# A nanobody against a Rap1a immunity protein domain

The target is a Rap1a immunity protein domain-containing protein from Pseudoxanthomonas.

Target sequence: MLAAMTVVDGACALTVADYEAQRDSADPEVRIAQGIYLLGLGNGFTYANAALATGGQRPLYCAPPKLALNEDNYRRIIDEALRKAREDGRVRDEEPVELFLLIGLSRTFPCA

Starting nanobody, numbered sequentially rather than by an antibody scheme: EVQLVESGGGLVQAGGSLRLSCVASGITSSKSSMAWYRQPPGNERDWVATIGPYGTLYADSVKGRFTVSRDNAKNTLYLQMNSLEPEDTATYYCWDDKNKIWGQGTLVTVSS

A model of the two together, with the target as the first chain:
Amino acid sequence: MLAAMTVVDGACALTVADYEAQRDSADPEVRIAQGIYLLGLGNGFTYANAALATGGQRPLYCAPPKLALNEDNYRRIIDEALRKAREDGRVRDEEPVELFLLIGLSRTFPCA
Amino acid sequence: EVQLVESGGGLVQAGGSLRLSCVASGITSSKSSMAWYRQPPGNERDWVATIGPYGTLYADSVKGRFTVSRDNAKNTLYLQMNSLEPEDTATYYCWDDKNKIWGQGTLVTVSS
């Protein structure tokens, strides 16, 4: 039960609602902490892509050479992915924003 | 056959401005991204800015000083460079993500 509560407490997930509240916070420390999280998340996807490519597998998205995204870039990618999903009526406040970063990266940097 | 041709490079004093153009011959799409890269003398090619359907992304070193834009009717990508510094000296390259091609480059030299 404790392990299940730890997973449910969402140390590994940031909801759309939480993301937007943090992004729009008047407190710069909240915005900085979110930026650090997003940079780590985006770097994680970058290394996962590199590992897939090295193993001869299809990557999650196809970054152009020497791409070096910062946290503001990741925010813009997330925000556009959310905007498009809202146009389709398919966003729920409880969904993990990490999914929308991956969707956004895939649309921004498509493979073939 | 798609080709990218950059223009607008030259010699400018520090603090000055330049506007680079990249004309694409052939099919480009507003649904795909285009980008500017630069290669300082004796160094590797670095990412500068990207524009796509989601908006614009900028490297930290140029944010606030450079603006990327595109005119889809003219198949032209622009880079407005303001407050130029000697460290901006480089050959600037256009990149088209759909076709995975580079332009020939245009040299920008910023003198102190």
């Amino acid at each position: 039960m404790l392990a299940a509560m730890t997973v449910v407490d969402g140390a590994c997930a940031l909801t759309v609602a939480d993301y937007e509240a943090q992004r729009d916070s008047a407190d710069p420390e909240v915005r900085i902490a979110q930026g650090i999280y997003l940079l780590g998340l985006g770097n994680g996807f970058t290394y996962a892509n590199a590992a897939l490519a090295t193993g001869g597998q299809r990557p999650l998205y196809c970054a152009p050479p020497k791409l070096a995204l910062n946290e503001d870039n990741y925010r813009r990618i997330i925000d556009e992915a959310l905007r498009k999903a809202r146009e389709d009526g398919r966003v729920r406040d409880e969904e993990p924003v990490e999914l929308f970063l991956l969707i956004g990266l895939s649309r921004t940097f498509p493979c073939a | 056959e798609v080709q990218l041709v950059e223009s607008g490079g030259g010699l400018v004093q520090a603090g000055g401005s330049l506007r680079l153009s990249c004309v694409a011959s052939g099919i480009t799409s507003s649904k795909s991204s285009m980008a500017w890269y630069r290669q300082p003398p004796g160094n590797e090619r670095d990412w500068v800015a990207t524009i796509g359907p989601y908006g614009t992304l900028y490297a930290d070193s140029v944010k606030g000083r450079f603006t990327v834009s595109r005119d889809n009717a003219k198949n032209t990508l622009y880079l407005q460079m303001n407050s130029l510094e000697p460290e901006d000296t480089a050959t600037y390259y256009c990149w088209d993500d759909k076709n995975k091609i580079w332009g020939q480059g245009t040299l920008v030299t910023v003198s102190s």

Nothing was measured in the laboratory: every structure and every effect on binding described here is a model's prediction.

## CDR2, CDR3 and the target's loops

For the binder carrying Y58W/D97N, association with the target was predicted to be more favorable than for the starting design. Trp58, in CDR2, kept the backbone hydrogen bond to target Asn73 and added contact with target Arg76, while binder Leu57 shifted from Arg76 to target Phe109. In CDR3, Asp97 had only brushed target Pro64, Phe109 and Pro110, whereas Asn97 rested on Pro64 and hydrogen-bonded to the backbone of target Cys62. An amide can donate a hydrogen bond where a carboxylate cannot, though neither change could be credited alone. This variant became the running best.

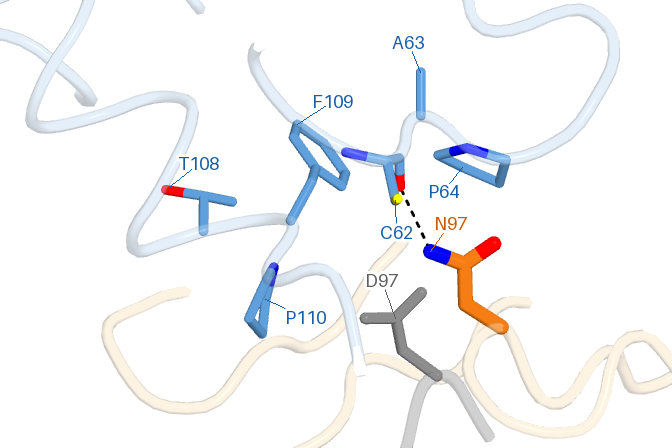
D97N near target Cys62, Pro64 and Phe109, with the old side chain gray, the new one orange and target residues blue. Each close-up shows one of several predicted models, with close polar atoms joined by dashes; only those that persist from model to model count as bonds in the text.

The T50K variant was predicted to bind much worse than the running best. Thr50, in CDR2, had grazed target Leu67 and Phe109. Lys50 reached target Thr108 and Phe109, but binder Leu57 lost its hold on Phe109. The likely cost was placing a charge on a largely nonpolar patch with no acidic partner.

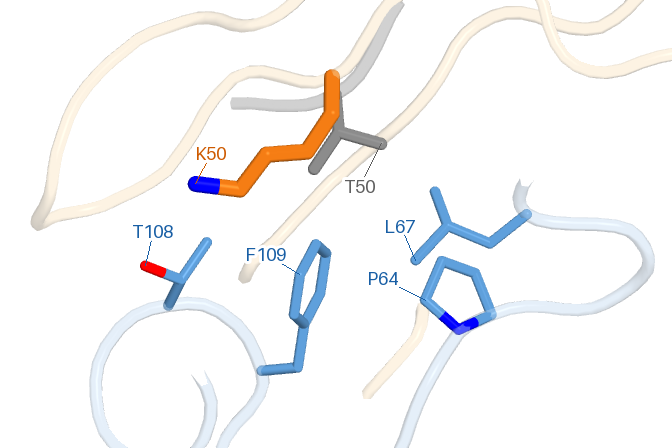
T50K with target Pro64, Leu67, Thr108 and Phe109.

With K31T/N97T in the binder, the computed verdict was weaker binding. In CDR1, Thr31 lost the faint contact of Lys31 with target Pro110. Thr97 only skimmed target Cys62, giving up both the hydrogen bond and the contact with target Pro64, which binder Tyr37 now touched. Threonine may be too short to replace the amide, although the change at 31 could also have contributed.

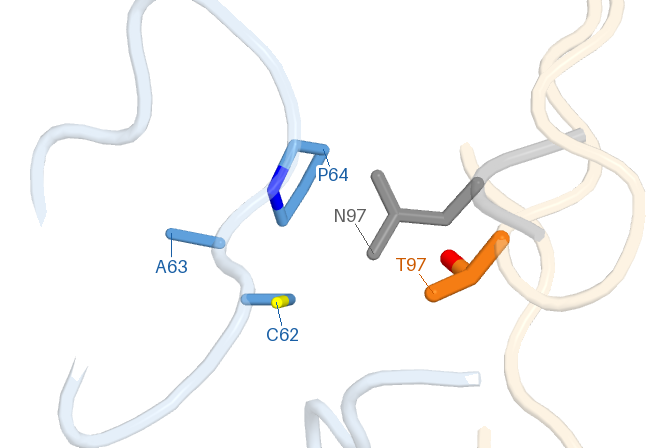
N97T beside target Cys62, Ala63 and Pro64.

In the presence of N97F, modelled binding was greatly diminished. Phe97 lay against target Pro64 and Phe109 but could not hydrogen-bond to Cys62. Elsewhere in the binder, Ser33 gained a hydrogen bond to the backbone of target Thr108, Tyr37 reached Pro64, and Trp102 lost target Pro65. This single change suggested that nonpolar bulk is a poor substitute for the amide at 97.

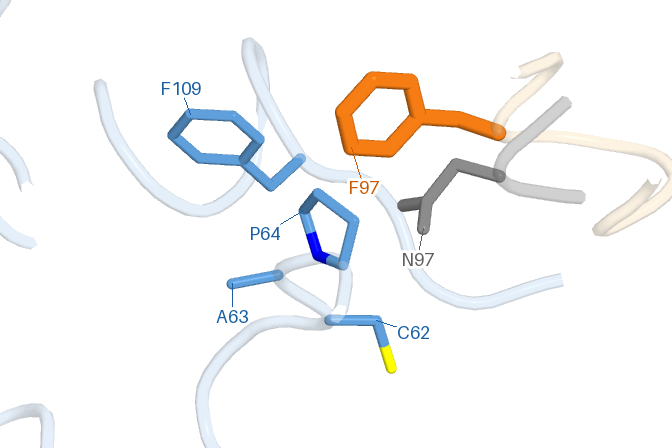
N97F with target Cys62, Pro64 and Phe109.

## The CDR2 turn

Benchmarked against the running best, the P53A variant ranked about equally for predicted binding. Binder Pro53 had leaned on target Pro110, while Ala53 found no lasting partner. In the framework, Arg45 gained a backbone hydrogen bond and Asp46 a salt bridge, both with target Lys66. Either the proline contact mattered little or these gains offset it. Pro53 was retained.

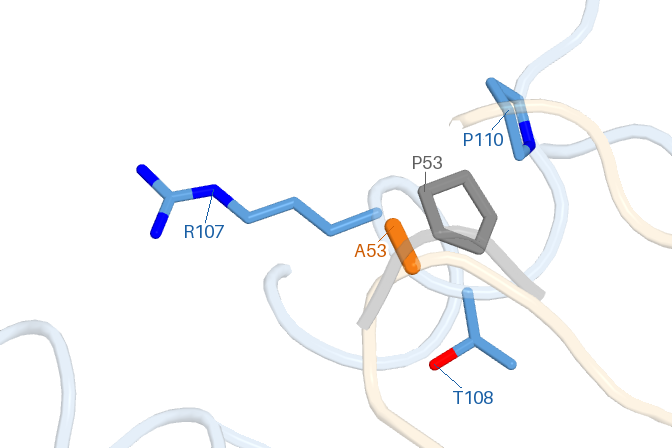
P53A near target Arg107, Thr108 and Pro110.

For the binder carrying G55L, association was predicted to be favored over the running best. Gly55, lacking a side chain, had made no stable contact. Leu55 settled against Ile77 and Glu80 on a target helix, and binder Arg45 gained a backbone hydrogen bond to target Lys66. Leucine probably helped by covering nonpolar surface on the isoleucine and the stem of the glutamate. This variant became the running best.

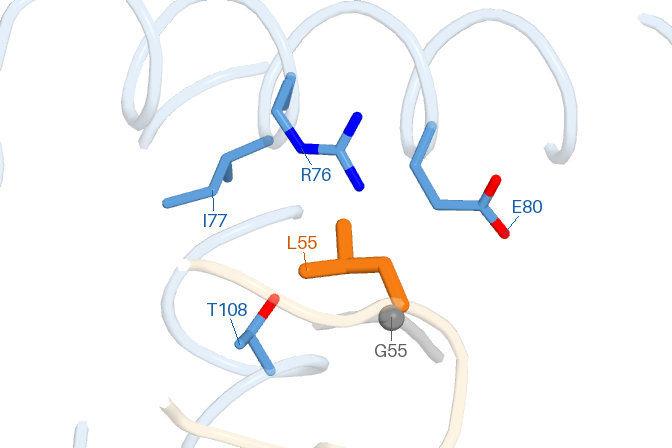
G55L with target Arg76, Ile77, Glu80 and Thr108.

The G52D variant was expected to bind less well than the running best. Like the glycine, Asp52 made only glancing contact with target Thr108. However, binder Thr50 came away from target Phe109, binder Pro53 left Thr108, and the Arg45 bond to target Lys66 disappeared. An unpaired carboxylate, or the loss of glycine's backbone freedom, may have unsettled the turn.

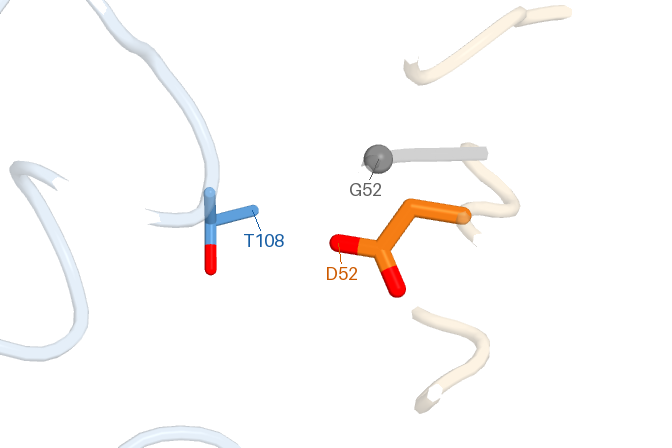
G52D next to target Thr108.

## CDR1 and CDR3 near the target's prolines

For S33H/N97L, the computed verdict was far weaker binding. In CDR1, His33 pressed on target Thr108, which Ser33 had only brushed. Leu97 met target Phe109 but gave up Cys62 and Pro64. The same supporting contacts of binder Arg45, Thr50 and Pro53 were lost as with G52D. The result fitted a need for the Asn97 hydrogen bond, though the histidine's share was unknown.

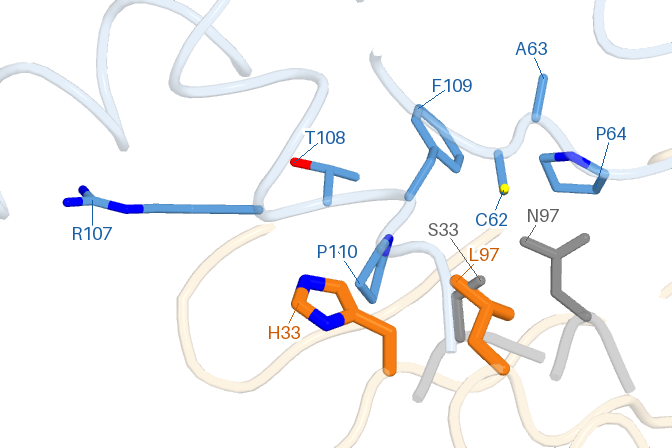
S33H and N97L with target Cys62, Pro64, Thr108 and Phe109.

With W95R present, predicted binding was diminished. Trp95, in CDR3, had covered target Pro64 and Pro65, whereas Arg95 reached only Pro65. Binder Pro53 lost target Thr108 and Pro110, and Arg45 lost target Lys66, although Ser33 gained a hydrogen bond to the Thr108 backbone. Proline rings sit well on aromatic faces, which a flexible, charged arginine probably could not imitate.

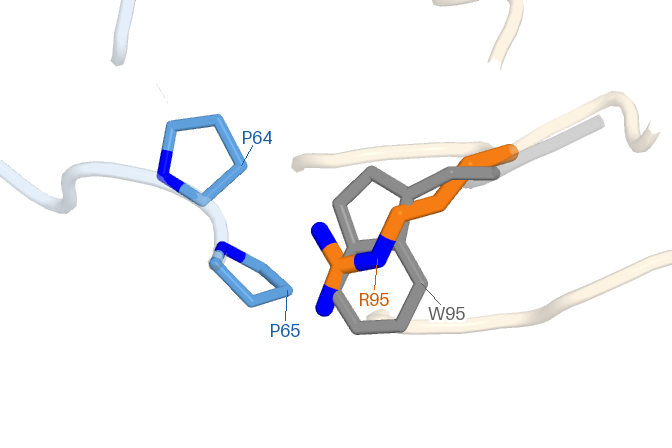
W95R beside target Pro64 and Pro65.

Compared with the running best, the S32A variant ranked about level for predicted binding. Ser32, in CDR1, had only grazed target Pro110, and Ala32 made no lasting contact. The hydroxyl seemed to contribute little, and the change was not carried forward.

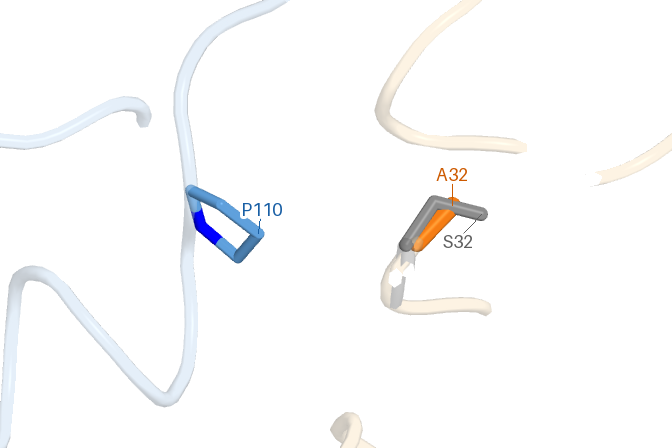
S32A near target Pro110.

## CDR2 at the helices, with neighboring loops

For the binder carrying Y54Q, predicted association was on par with the running best. Tyr54 had rested against target Glu80 and Arg107. Gln54 kept only Glu80, while binder Leu55 picked up target Arg76. The aromatic ring appeared dispensable between these charged residues, but Tyr54 stayed.

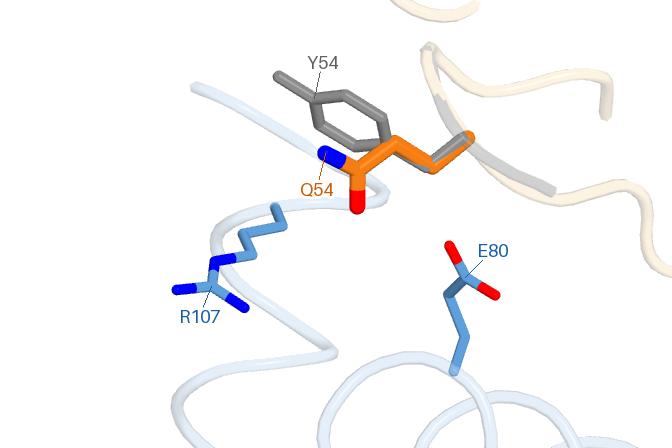
Y54Q with target Glu80 and Arg107.

The S32P/L55F variant was predicted to bind far worse than the running best. Pro32 lost the slight contact with target Pro110. Phe55 retained target Ile77 and Glu80 and added Thr108, so the contacts did not explain the drop. Proline may have distorted CDR1, or the rigid phenyl ring may have fitted poorly; the two effects could not be separated.

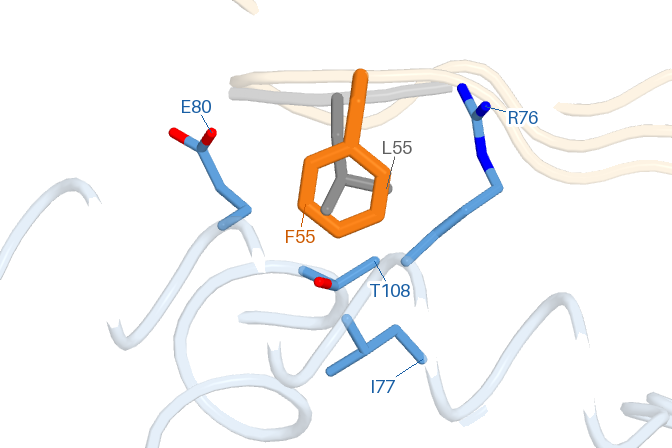
L55F with target Arg76, Ile77, Glu80 and Thr108.

The computed verdict on S32Y/W95I was much weaker binding. Neither Tyr32 nor Ile95 held a steady contact, so the tryptophan's coverage of target Pro64 and Pro65 was gone. Binder Trp102 also lost Pro65 and binder Pro53 lost target Thr108, while Tyr37 gained Pro64. Together with W95R, this pointed to a need for a broad ring at 95, although Tyr32 may have added to the loss.

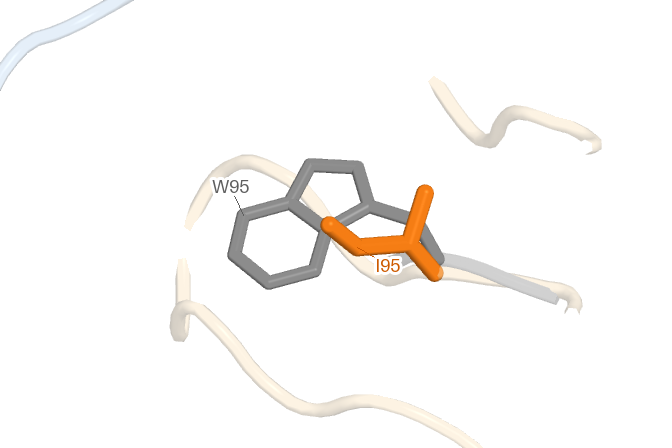
W95I, with the old binder laid onto the new pose and no target residue close enough to be drawn.

## Around target Thr108 and Phe109

In the presence of T50Y, modelled binding was enhanced. Binder Thr50 had by now been resting on target Phe109 alone. Tyr50 spanned target Pro64, Thr108 and Phe109, and hydrogen-bonded to the Thr108 backbone. Where lysine had brought a charge, tyrosine offered a ring for the nonpolar surface and a neutral hydroxyl for the backbone, which plausibly explained their opposite outcomes. This variant became the running best.

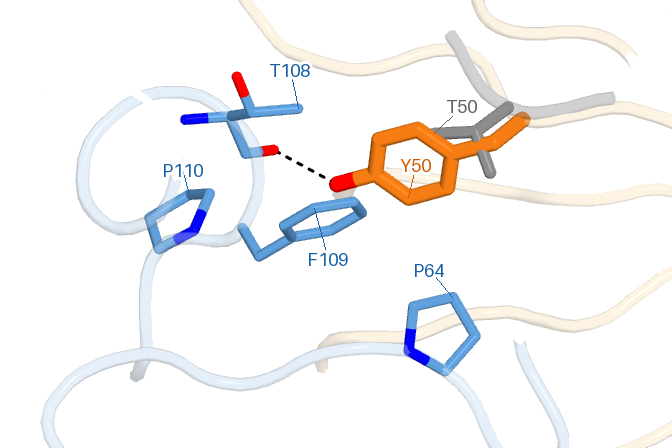
T50Y with target Pro64, Thr108, Phe109 and Pro110.

Benchmarked against that new running best, the Y50Q variant ranked far lower for predicted binding. Gln50 kept only target Phe109, losing Pro64, Thr108 and the hydrogen bond. Binder Leu55 also lost a contact it had acquired with Thr108. Length and polarity apparently could not replace the tyrosine's flat surface and well-placed hydroxyl.

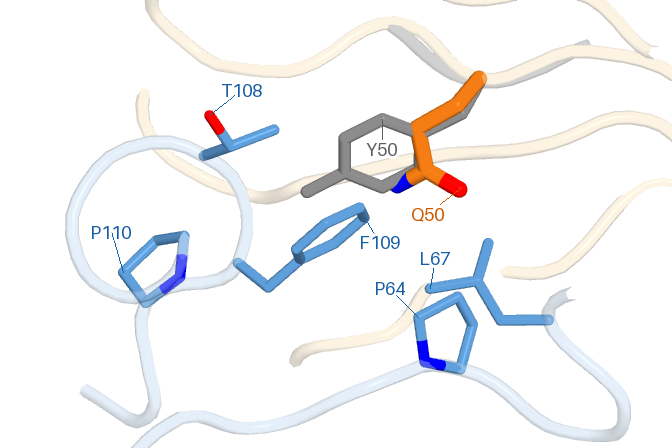
Y50Q with target Pro64, Thr108 and Phe109.

For the binder carrying S33M, association was predicted to match the running best. Ser33 had lightly touched target Thr108 and Pro110, and Met33 lay more firmly against Pro110. That nonpolar contact seemed to add little, so serine was retained.

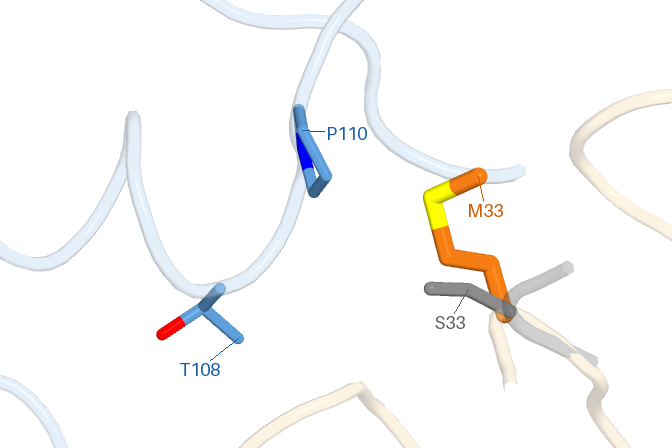
S33M beside target Thr108 and Pro110.

The L55R variant was expected to bind much worse than the running best. Arg55 kept the leucine's contacts with target Ile77, Glu80 and Thr108, and added both contact with target Arg76 and a hydrogen bond to its backbone. Yet it formed no salt bridge with Glu80, and binder Tyr54 lost that residue. A positive charge beside Arg76 and over nonpolar Ile77 may have cost more than the new contacts returned.

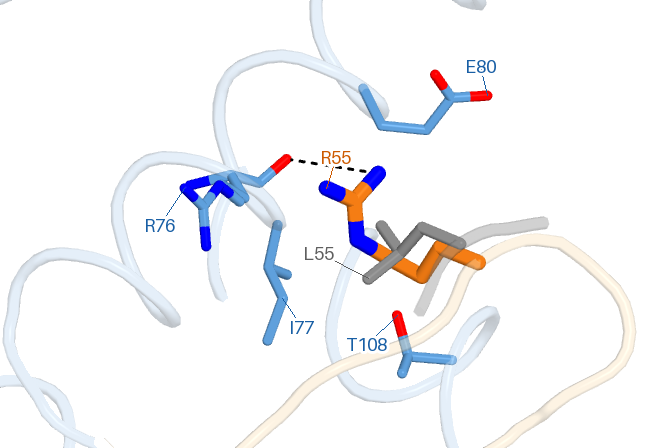
L55R with target Arg76, Ile77, Glu80 and Thr108.

With S33V in the binder, the computed verdict was essentially unchanged binding. Val33, like methionine, firmed up the contact with target Pro110. Binder Leu57 regained target Arg76, while Tyr50 lost target Pro64, Pro53 lost Pro110 and Leu55 lost Thr108. Contacts seemed to be redistributed without net benefit, and the change was not kept.

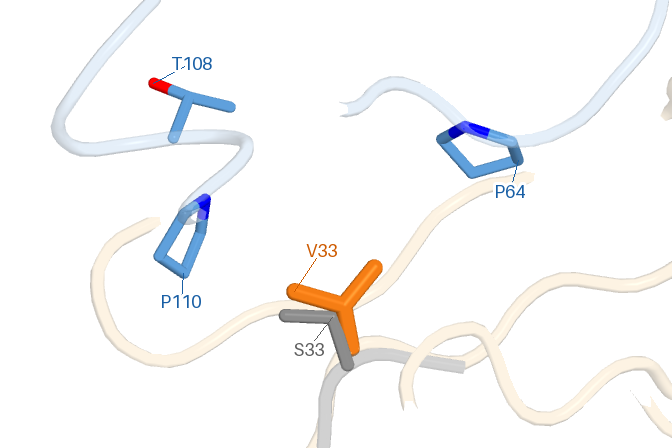
S33V near target Pro64, Thr108 and Pro110.

## The whole interface

The best design overall carried T50Y/G55L/Y58W/D97N. It was predicted to bind far better than the starting nanobody, and its interface was modelled with confidence.

Final sequence: EVQLVESGGGLVQAGGSLRLSCVASGITSSKSSMAWYRQPPGNERDWVAYIGPYLTLWADSVKGRFTVSRDNAKNTLYLQMNSLEPEDTATYYCWDNKNKIWGQGTLVTVSS

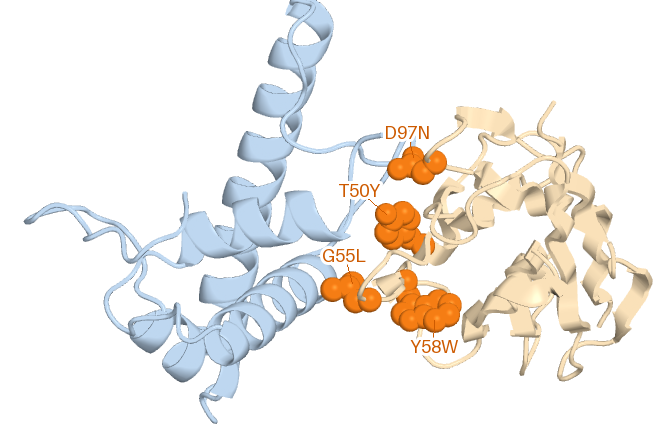
The whole final complex, with the target pale blue, the binder pale orange and side chains that differ from the start as orange spheres.

Along the target loop from Cys62 to Asn70, the predictions favor aromatic faces combined with well-placed hydrogen bonds. Binder Tyr37, Trp95 and Trp102 gathered around target Pro65, and binder Trp47 covered Leu67 to Leu69. Position 97 did best as asparagine, bonded to the target's Cys62 backbone. At the polar margin, binder Glu44, Asp60 and Lys63 paired with target Lys66, Asn70 and Asp72, respectively. These framework residues were never varied, so their importance rests on the modelled contacts alone.

In CDR2, the predictions favor tyrosine at 50, bridging target Pro64, Thr108 and Phe109, and a medium-sized aliphatic side chain, leucine, at 55 over target Ile77. Glycine was preferred to aspartate at 52. Binder Thr56 and Trp58 held the target helix through backbone hydrogen bonds, with Leu57 lying against it, although Trp58 was never assessed alone. Modest changes at binder positions 32, 33, 53 and 54 were tolerated without predicted gain.

The predictions argue against lysine or glutamine at 50, arginine at 55, and replacing either the ring at 95 or the amide at 97. Extra contacts alone did not ensure better predicted binding: this target appears to want neutral side chains shaped to its nonpolar patches, with polar groups placed where its backbone can meet them.